Mutating an antibody Fv against a Rieske domain protein

The surface covered by this antibody Fv lay on a Rieske domain-containing protein from Sphingomonadaceae. It joined a largely nonpolar stretch near the target's N terminus to a charged strand and turn near its C terminus. All structures and binding outcomes here were computed, with no measured affinities behind them.

Target sequence: MKRYFPALPVSAFEGDCLRGVEVAGRQILIARVCGEFFGASNICPHAGSPLSMGRLAGTIVQCSLHGIRFRLSDGKVVGAAACGALPVYRTRVKDGIVEVEIPDSVLKKP

Starting Fv: VH: QVQLKESGPGLVAPSQSLSITCTVSGFSLSKAIGNWVRQPPEKGLEWLGMINIFGEAIYNSALKSRLSITKDNSKSQVFLKMNSLQTDDTARYYCAMSLEPDRFDYWGQGTLVTVSA VL: NIMMTQSPSSLAVSAGEKVTMSCKSSQSLYDEDYEENFLAWYQQKPGQSPKLLIYWASNRYSGVPDRFTGSGSGTDFTLTINSVQTEDLAVYYCHQSLNGRTFGGGTKLEIK

Co-folded model of the target and the binder:
């Protein structure tokens, strides 16, 4: 059973940055932070704005629309905003490719 | 029906460069990893390198300084270039395609390259 | 670099006999994220290209007869041919794909 999907080449990341990509029909955020990669939904849980258009500070991503901040290590909201946690996904690098693990439960959602 | 066909020079003089083309039919090269493997006469298989689905190459570290792998998805072709050939580079050169990273699903027939003065 | 060692280098058996051959890696091939060993077996008959037999240490590739069985994990792997047929005359290679790609030296199977 395939557990990891190719998302982006490592070379797509110059320094610490955010990239949005469609993987297996889902909108995925990949962040590079100090040489480490983090994966999450690219859909902000609050209003659906793409997080790849937001700001990255350390492992915190800030949504461009309402400024809600999420920690990429666990998806938790930083601060007192009333919204759900950001879904996060494990990543790895294989053969120069950032791969992301997308659970079957997420792939089956409409 | 999947087919991979290698086309190369046959005979190469020492110190010259080798260029081999692998032409792929029967599936989309854009979704596969392209690999090059060689086999000297009466000897085993040696992996040379690969080009991933994003067009980035990874090489056998022992040969990296002499190798270049590229591809053209629109022509369904993968290319191997190897510099500074010597007689011990005489081998049958195969292209092989991986649909998943853990295996070589499809192999060409290979092309013999002889390095001789 | 991961080194792959196969043994024996060659063997000869009669048709119908059971054959076992070994492949050892210099480091574990088990990937905790995939929960699989990145070990494959290939068959190369005389004058032919290699052909995939086994992937992830124990999974038979499509079209491979069930007399071929892969087993093992970590650093020690085995290919078994339960009842050898005359068409099984070949060199068998193991191959790791965990980090880079490395073939073993091969085991040549001959039929008496």

Numbering runs sequentially along each chain rather than by an antibody scheme. Binder residues are marked VH or VL, and unmarked residues belong to the target. Each variant was built on the current lead, initially the starting Fv, and compared with it.

The first variant combined VL Asp31Glu in CDR-L1 with VL Arg101Val in CDR-L3. The aspartate had formed a salt bridge with Arg92, and the arginine with Asp95. Predicted binding was far worse than the current lead's, and no reliable pose emerged. Valine cannot pair with a carboxylate, so a lost salt bridge was a plausible cause.

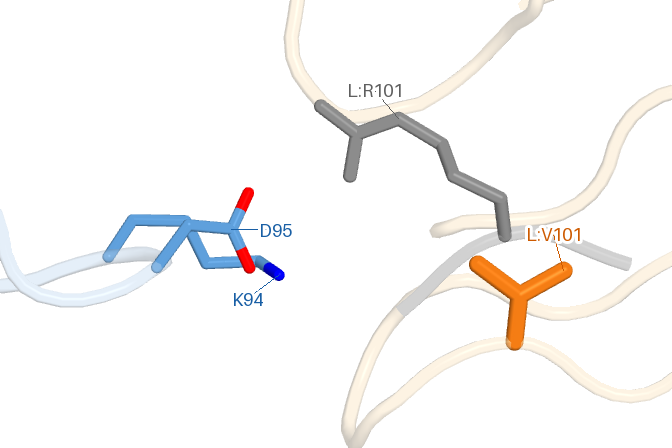
VL Arg101Val near Lys94 and Asp95, with the old side chain gray, the new one orange and target residues blue. Each close-up shows one of several predicted models, with close polar atoms joined by dashes; the text goes by what most predictions agree on, which may be fewer bonds.

Next came VH Glu56Thr in CDR-H2, where glutamate had hydrogen-bonded to Ser11, and VH Glu100Asp in CDR-H3, which had no steady contact. The modelled hold on the target was essentially unchanged. The threonine only grazed Pro9 and Ser11, while the aspartate paired with Lys2, perhaps offsetting the lost bond.

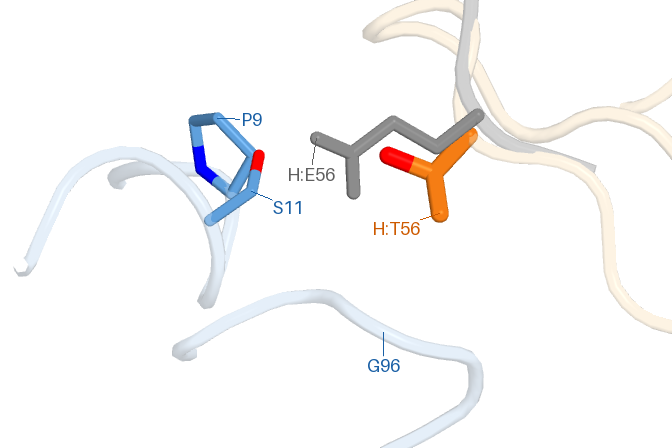
VH Glu56Thr with Pro9, Ser11 and Gly96.

VH Pro101Thr replaced a CDR-H3 proline resting against Lys94, and VL Asp31Glu again altered the partner of Arg92. This variant looked like a worse binder in the prediction. The threonine added a hydrogen bond to Asp95, but the glutamate lost Arg92 and its loop lost packing on Tyr4, which probably cost more.

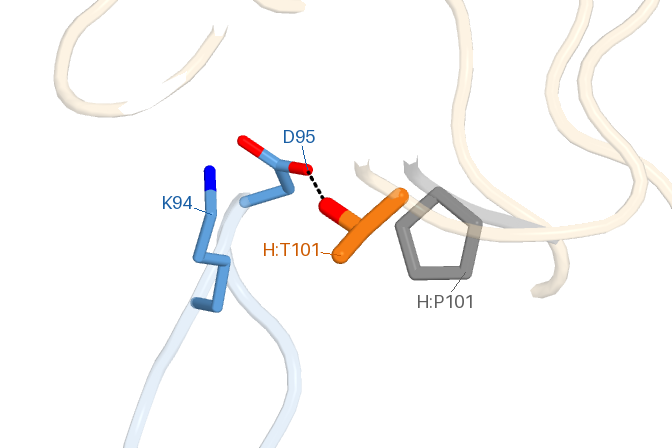
VH Pro101Thr with Lys94 and Asp95.

VL Glu35Ile changed a CDR-L1 residue without steady contacts, and VL Leu98Phe a CDR-L3 residue whose backbone bonded to Lys94. Computed binding was on par with the current lead's. The isoleucine made no lasting contact and the backbone bond survived, as might be expected of a bond that needs no particular side chain.

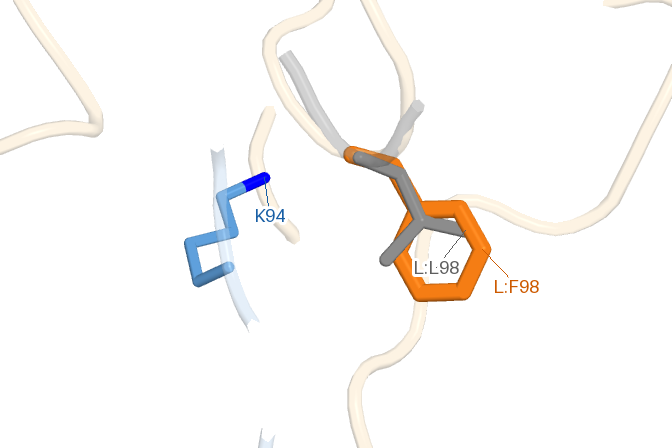
VL Leu98Phe beside Lys94.

VH Glu56Thr, removing the Ser11 bond, was then paired with VL Phe38Asp, replacing a CDR-L1 ring packed against Lys94. The predicted hold tightened, and this became the current lead. Both new side chains made only glancing contacts, but VL Tyr34 gained a hydrogen bond to the Tyr4 backbone. A negative charge near Lys94 may have helped, although neither mutation was tested alone.

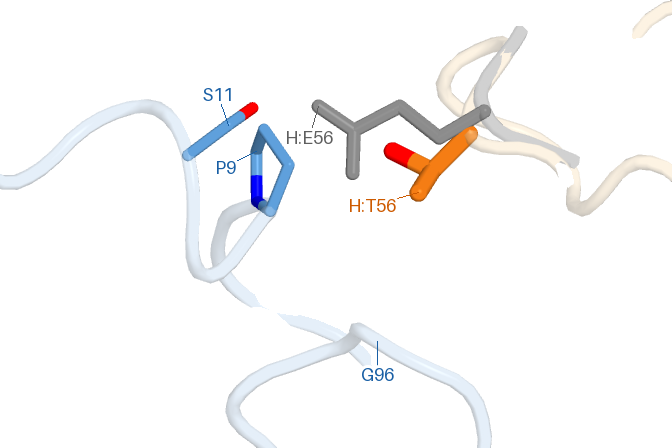
VH Glu56Thr near Pro9, Ser11 and Gly96.

VL Asp31Leu removed the carboxylate facing Arg92, and VL Ser97Ala changed a CDR-L3 residue bonded through its backbone to Lys94. The variant looked like a far worse binder computationally and had no dependable pose. Alanine keeps its backbone groups, so the lost charge was the likelier culprit.

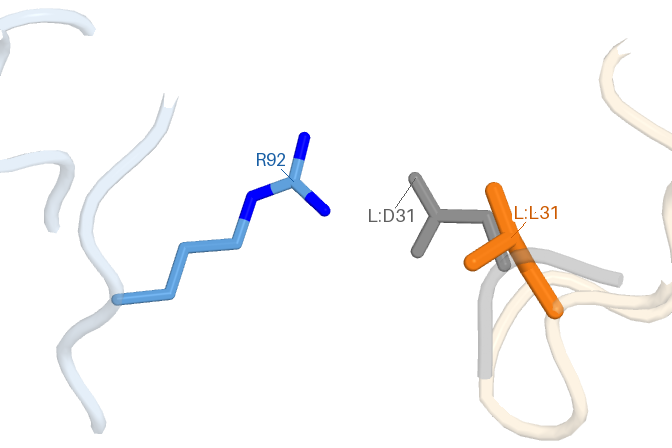
VL Asp31Leu near Arg92, overlaid on the earlier design's pose.

VH Glu100Val and VL Arg101Tyr replaced residues that, in the current lead, formed salt bridges with Lys2 and Asp95 respectively. Predicted binding fell far below the lead's, and the complex could not be modelled with confidence. As in the first variant, Asp95 had been deprived of its positive partner, a likely contributor.

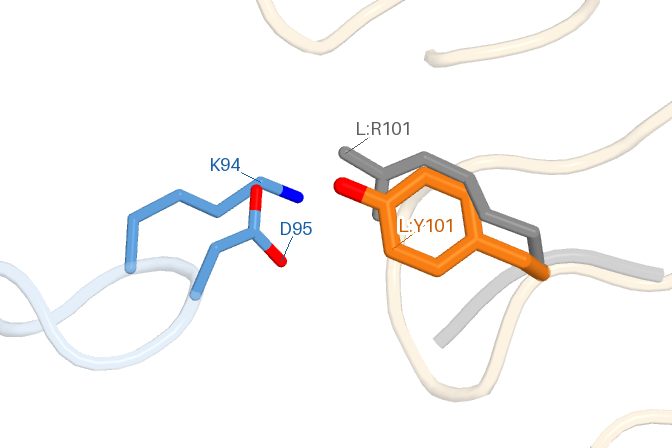
VL Arg101Tyr near Lys94 and Asp95, overlaid on the earlier design's pose.

VL Asp31Glu, at the Arg92 salt bridge, returned alongside VL Leu98Val, at a backbone bond to Lys94. The modelled hold loosened. The glutamate reached both Arg92 and Lys94 and the valine kept the bond, but VL Asp33 lost its bridge to Arg92 and VL Tyr34 its bond to Tyr4. The longer acid may have unsettled its neighbours in the loop.

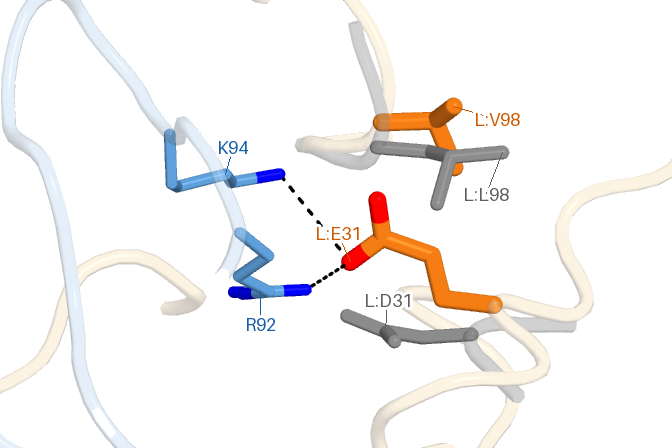
VL Asp31Glu and Leu98Val with Arg92 and Lys94.

VH Phe54Tyr added a hydroxyl to the CDR-H2 ring lying on Pro6, Ala7, Leu8, Pro9 and Ile97, while VL Asp38Arg reversed a charge at the edge of Lys94. This looked like a far worse binder in the model, with no trustworthy pose. Either a hydroxyl in a nonpolar patch or repulsion from the lysine could have been responsible.

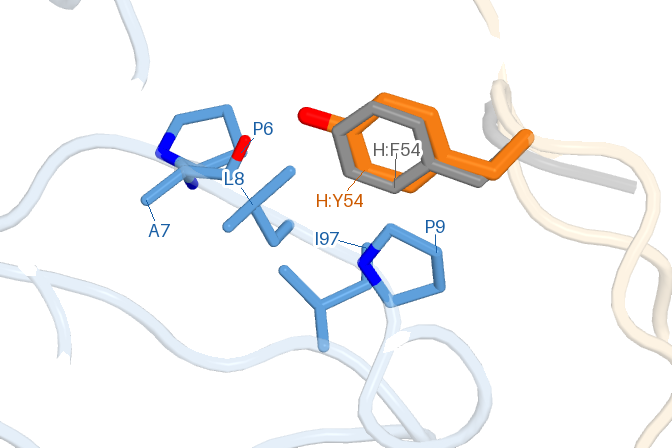
VH Phe54Tyr with Pro6 to Pro9 and Ile97, overlaid on the earlier design's pose.

VH Ile33Lys changed a CDR-H1 residue with no steady contact, and VH Glu100Asp shortened the partner of Lys2. Predicted binding improved, and both mutations were carried forward. The new lysine packed against Asp95 and formed a salt bridge with it, and VH Asp102 paired with Lys94. Lost were the bridge from VH position 100 to Lys2 and the VL Leu98 backbone bond. Extra positive charge at Asp95 was the most plausible source of the gain.

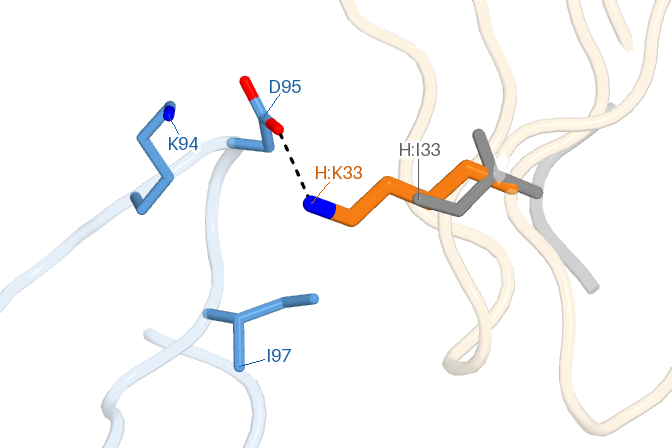
VH Ile33Lys with Lys94, Asp95 and Ile97.

VH Lys33Asn then replaced that lysine, together with VH Asn52Thr in CDR-H2, where asparagine had bonded to the Asp95 backbone and packed on Ile97. The computed hold loosened greatly. The new asparagine scarcely reached Asp95, and the threonine kept only the Ile97 contact. Losing both the charge pair and the backbone bond probably left the turn poorly anchored.

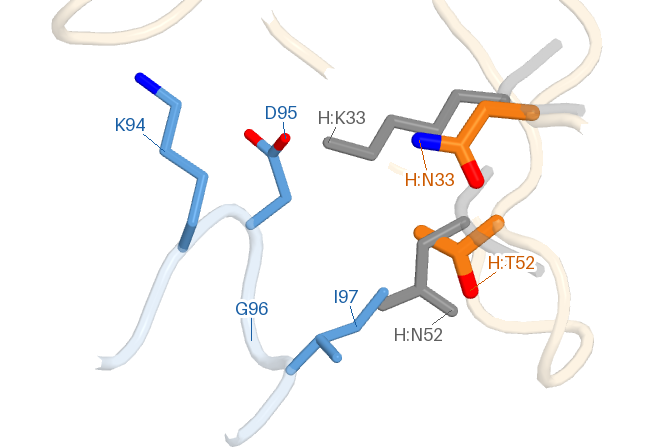
VH Asn52Thr and Lys33Asn with Lys94, Asp95, Gly96 and Ile97.

VH Arg103Val altered a CDR-H3 residue without steady contacts, and VL Leu98Asn one that now only brushed Lys94. The variant looked neither better nor worse in the prediction. Both replacements stayed similarly peripheral, which likely explained the tolerance.

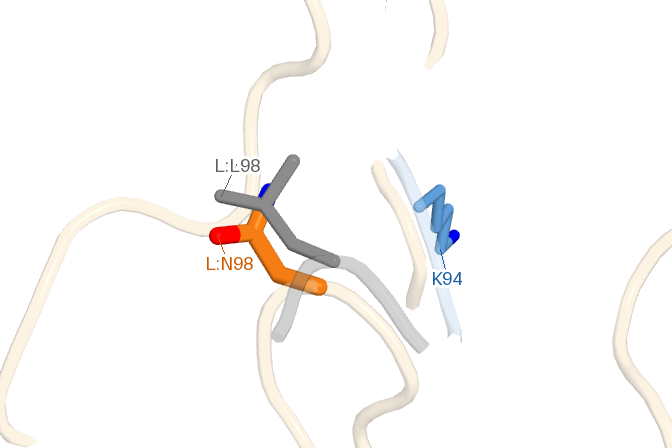
VL Leu98Asn beside Lys94.

VH Met50Tyr enlarged a CDR-H2 residue packed on Asp95, and VH Phe54Ile replaced the ring on the nonpolar patch. Modelled binding was far worse than the current lead's. The tyrosine hydrogen-bonded to Asp95, but VH Lys33 and VH Asn52 lost their bonds to that residue, and the isoleucine covered only Pro6 and Ala7. The new bond apparently came at the expense of more valuable contacts.

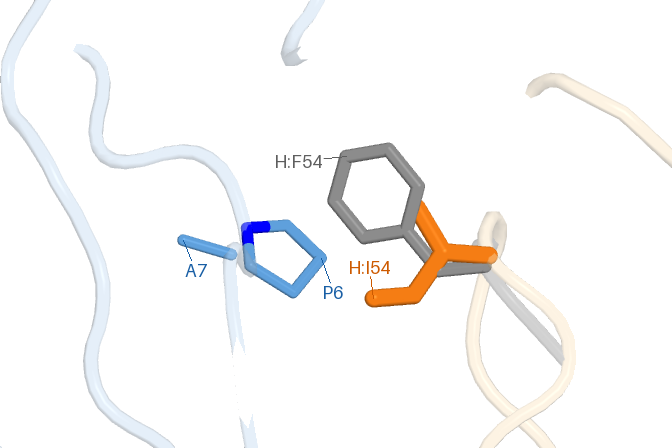
VH Phe54Ile with Pro6 and Ala7, with the old binder overlaid on the new pose.

VH Ala57Thr in CDR-H2 and VH Arg103Lys in CDR-H3 both changed residues with no steady target contact. The predicted hold tightened, making this the current lead. Neither new side chain engaged the target, and VL Asp33 lost a hydrogen bond to Tyr4, so the contacts did not explain the gain.

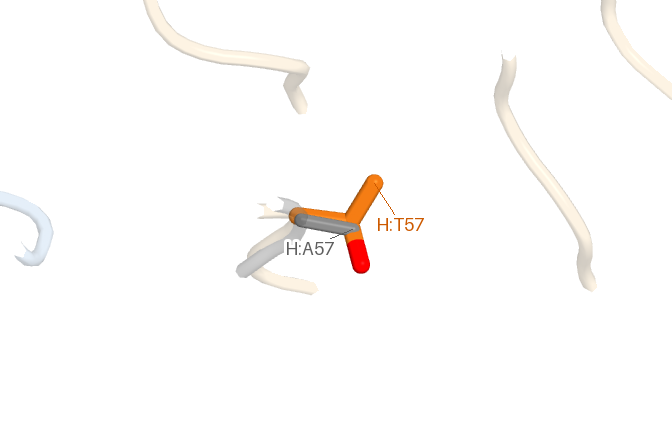
VH Ala57Thr, with no target residue close enough to be drawn.

VH Phe54Leu again replaced the ring on the nonpolar patch, while VH Ile58Leu altered a CDR-H2 residue packed on Asp95. The variant looked like a far worse binder when modelled. VH Leu58 still touched Asp95, but VH Leu54 missed Ala7 and Pro9, and some CDR-L1 contacts disappeared. A broad, flat ring seemed to cover this patch better than a branched chain.

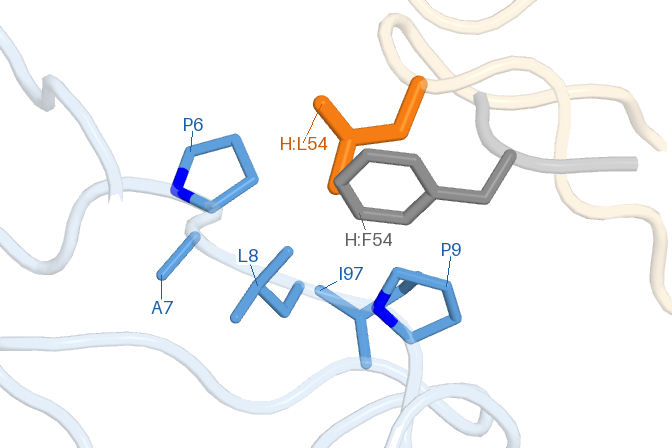
VH Phe54Leu with Pro6 to Pro9 and Ile97.

VH Asn52Ser shortened the residue bonded to the Asp95 backbone, and VH Thr56Ile changed one that grazed Pro9. Predicted binding was far poorer than the current lead's. The isoleucine packed on Pro9 and Ile97, but the serine lost the backbone bond. Like threonine earlier, it was probably too short to stand in for asparagine.

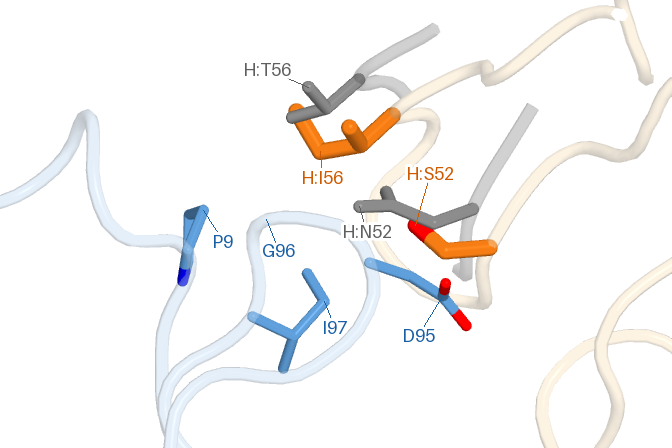
VH Thr56Ile and Asn52Ser with Pro9, Asp95, Gly96 and Ile97.

VH Ile58Val trimmed a side chain against Asp95, and VL Glu35Ile removed a glutamate that by now formed a salt bridge with Lys2. The computed hold loosened. The valine kept its contact, whereas the isoleucine made none. VL Glu35Ile had been tolerated when the glutamate had no partner, so its cost may have depended on the background.

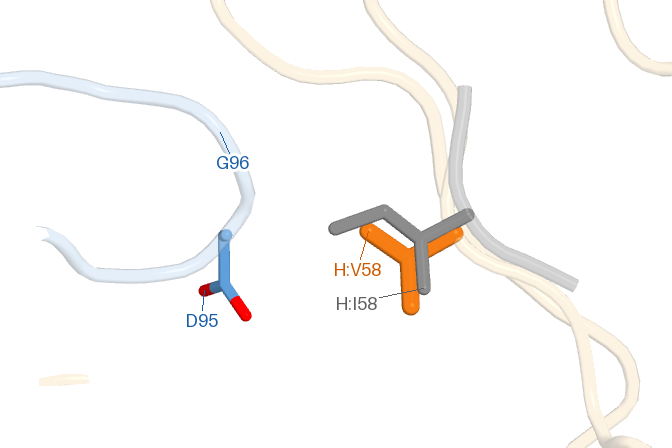
VH Ile58Val with Asp95 and Gly96.

VL Tyr34Gln replaced a CDR-L1 ring that packed on Lys2, Tyr4 and Arg92 and bonded to the Tyr4 backbone, and VL Ser97Asn changed a residue backbone-bonded to Lys94. This looked like a worse binder in the prediction. The asparagine kept its bond, but the glutamine touched only Arg92 and VL Asp33 lost its salt bridge there. New charge pairs elsewhere apparently could not make up for the ring.

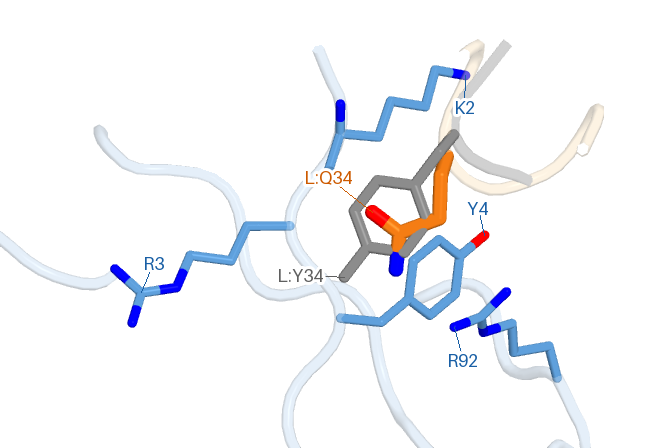
VL Tyr34Gln with Lys2, Arg3, Tyr4 and Arg92.

The best design overall carried VH Ile33Lys, Glu56Thr, Ala57Thr, Glu100Asp and Arg103Lys, plus VL Phe38Asp. It was predicted to bind far better than the starting Fv, with a confidently modelled interface.

Final Fv: VH: QVQLKESGPGLVAPSQSLSITCTVSGFSLSKAKGNWVRQPPEKGLEWLGMINIFGTTIYNSALKSRLSITKDNSKSQVFLKMNSLQTDDTARYYCAMSLDPDKFDYWGQGTLVTVSA VL: NIMMTQSPSSLAVSAGEKVTMSCKSSQSLYDEDYEENDLAWYQQKPGQSPKLLIYWASNRYSGVPDRFTGSGSGTDFTLTINSVQTEDLAVYYCHQSLNGRTFGGGTKLEIK

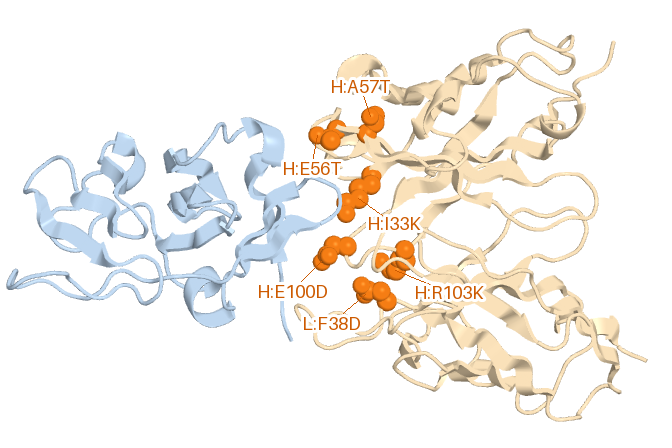
The final complex, with the target pale blue, the binder pale orange and side chains that differ from the start as orange spheres.

Because mutations came in pairs, preferences at single positions remain inferences. The predictions favored surrounding Asp95 with positive charge from VH Lys33 and VL Arg101, with VH Asn52 bonded to its backbone and VH Met50 and Ile58 packed alongside. They favored phenylalanine at VH 54 for the patch of Pro6 to Pro9 and Ile97, and tyrosine at VL 34 against Tyr4. The basic residues were best met with acids: VL Asp31 and Asp33 for Arg92, VL Glu35 for Lys2, and VH Asp102 for Lys94, with VL Asp38 nearby. VL 98 could accept varied side chains. The predictions argued against lengthening or neutralizing VL Asp31, shortening VH Asn52, replacing either aromatic ring, or removing positive charge from around Asp95.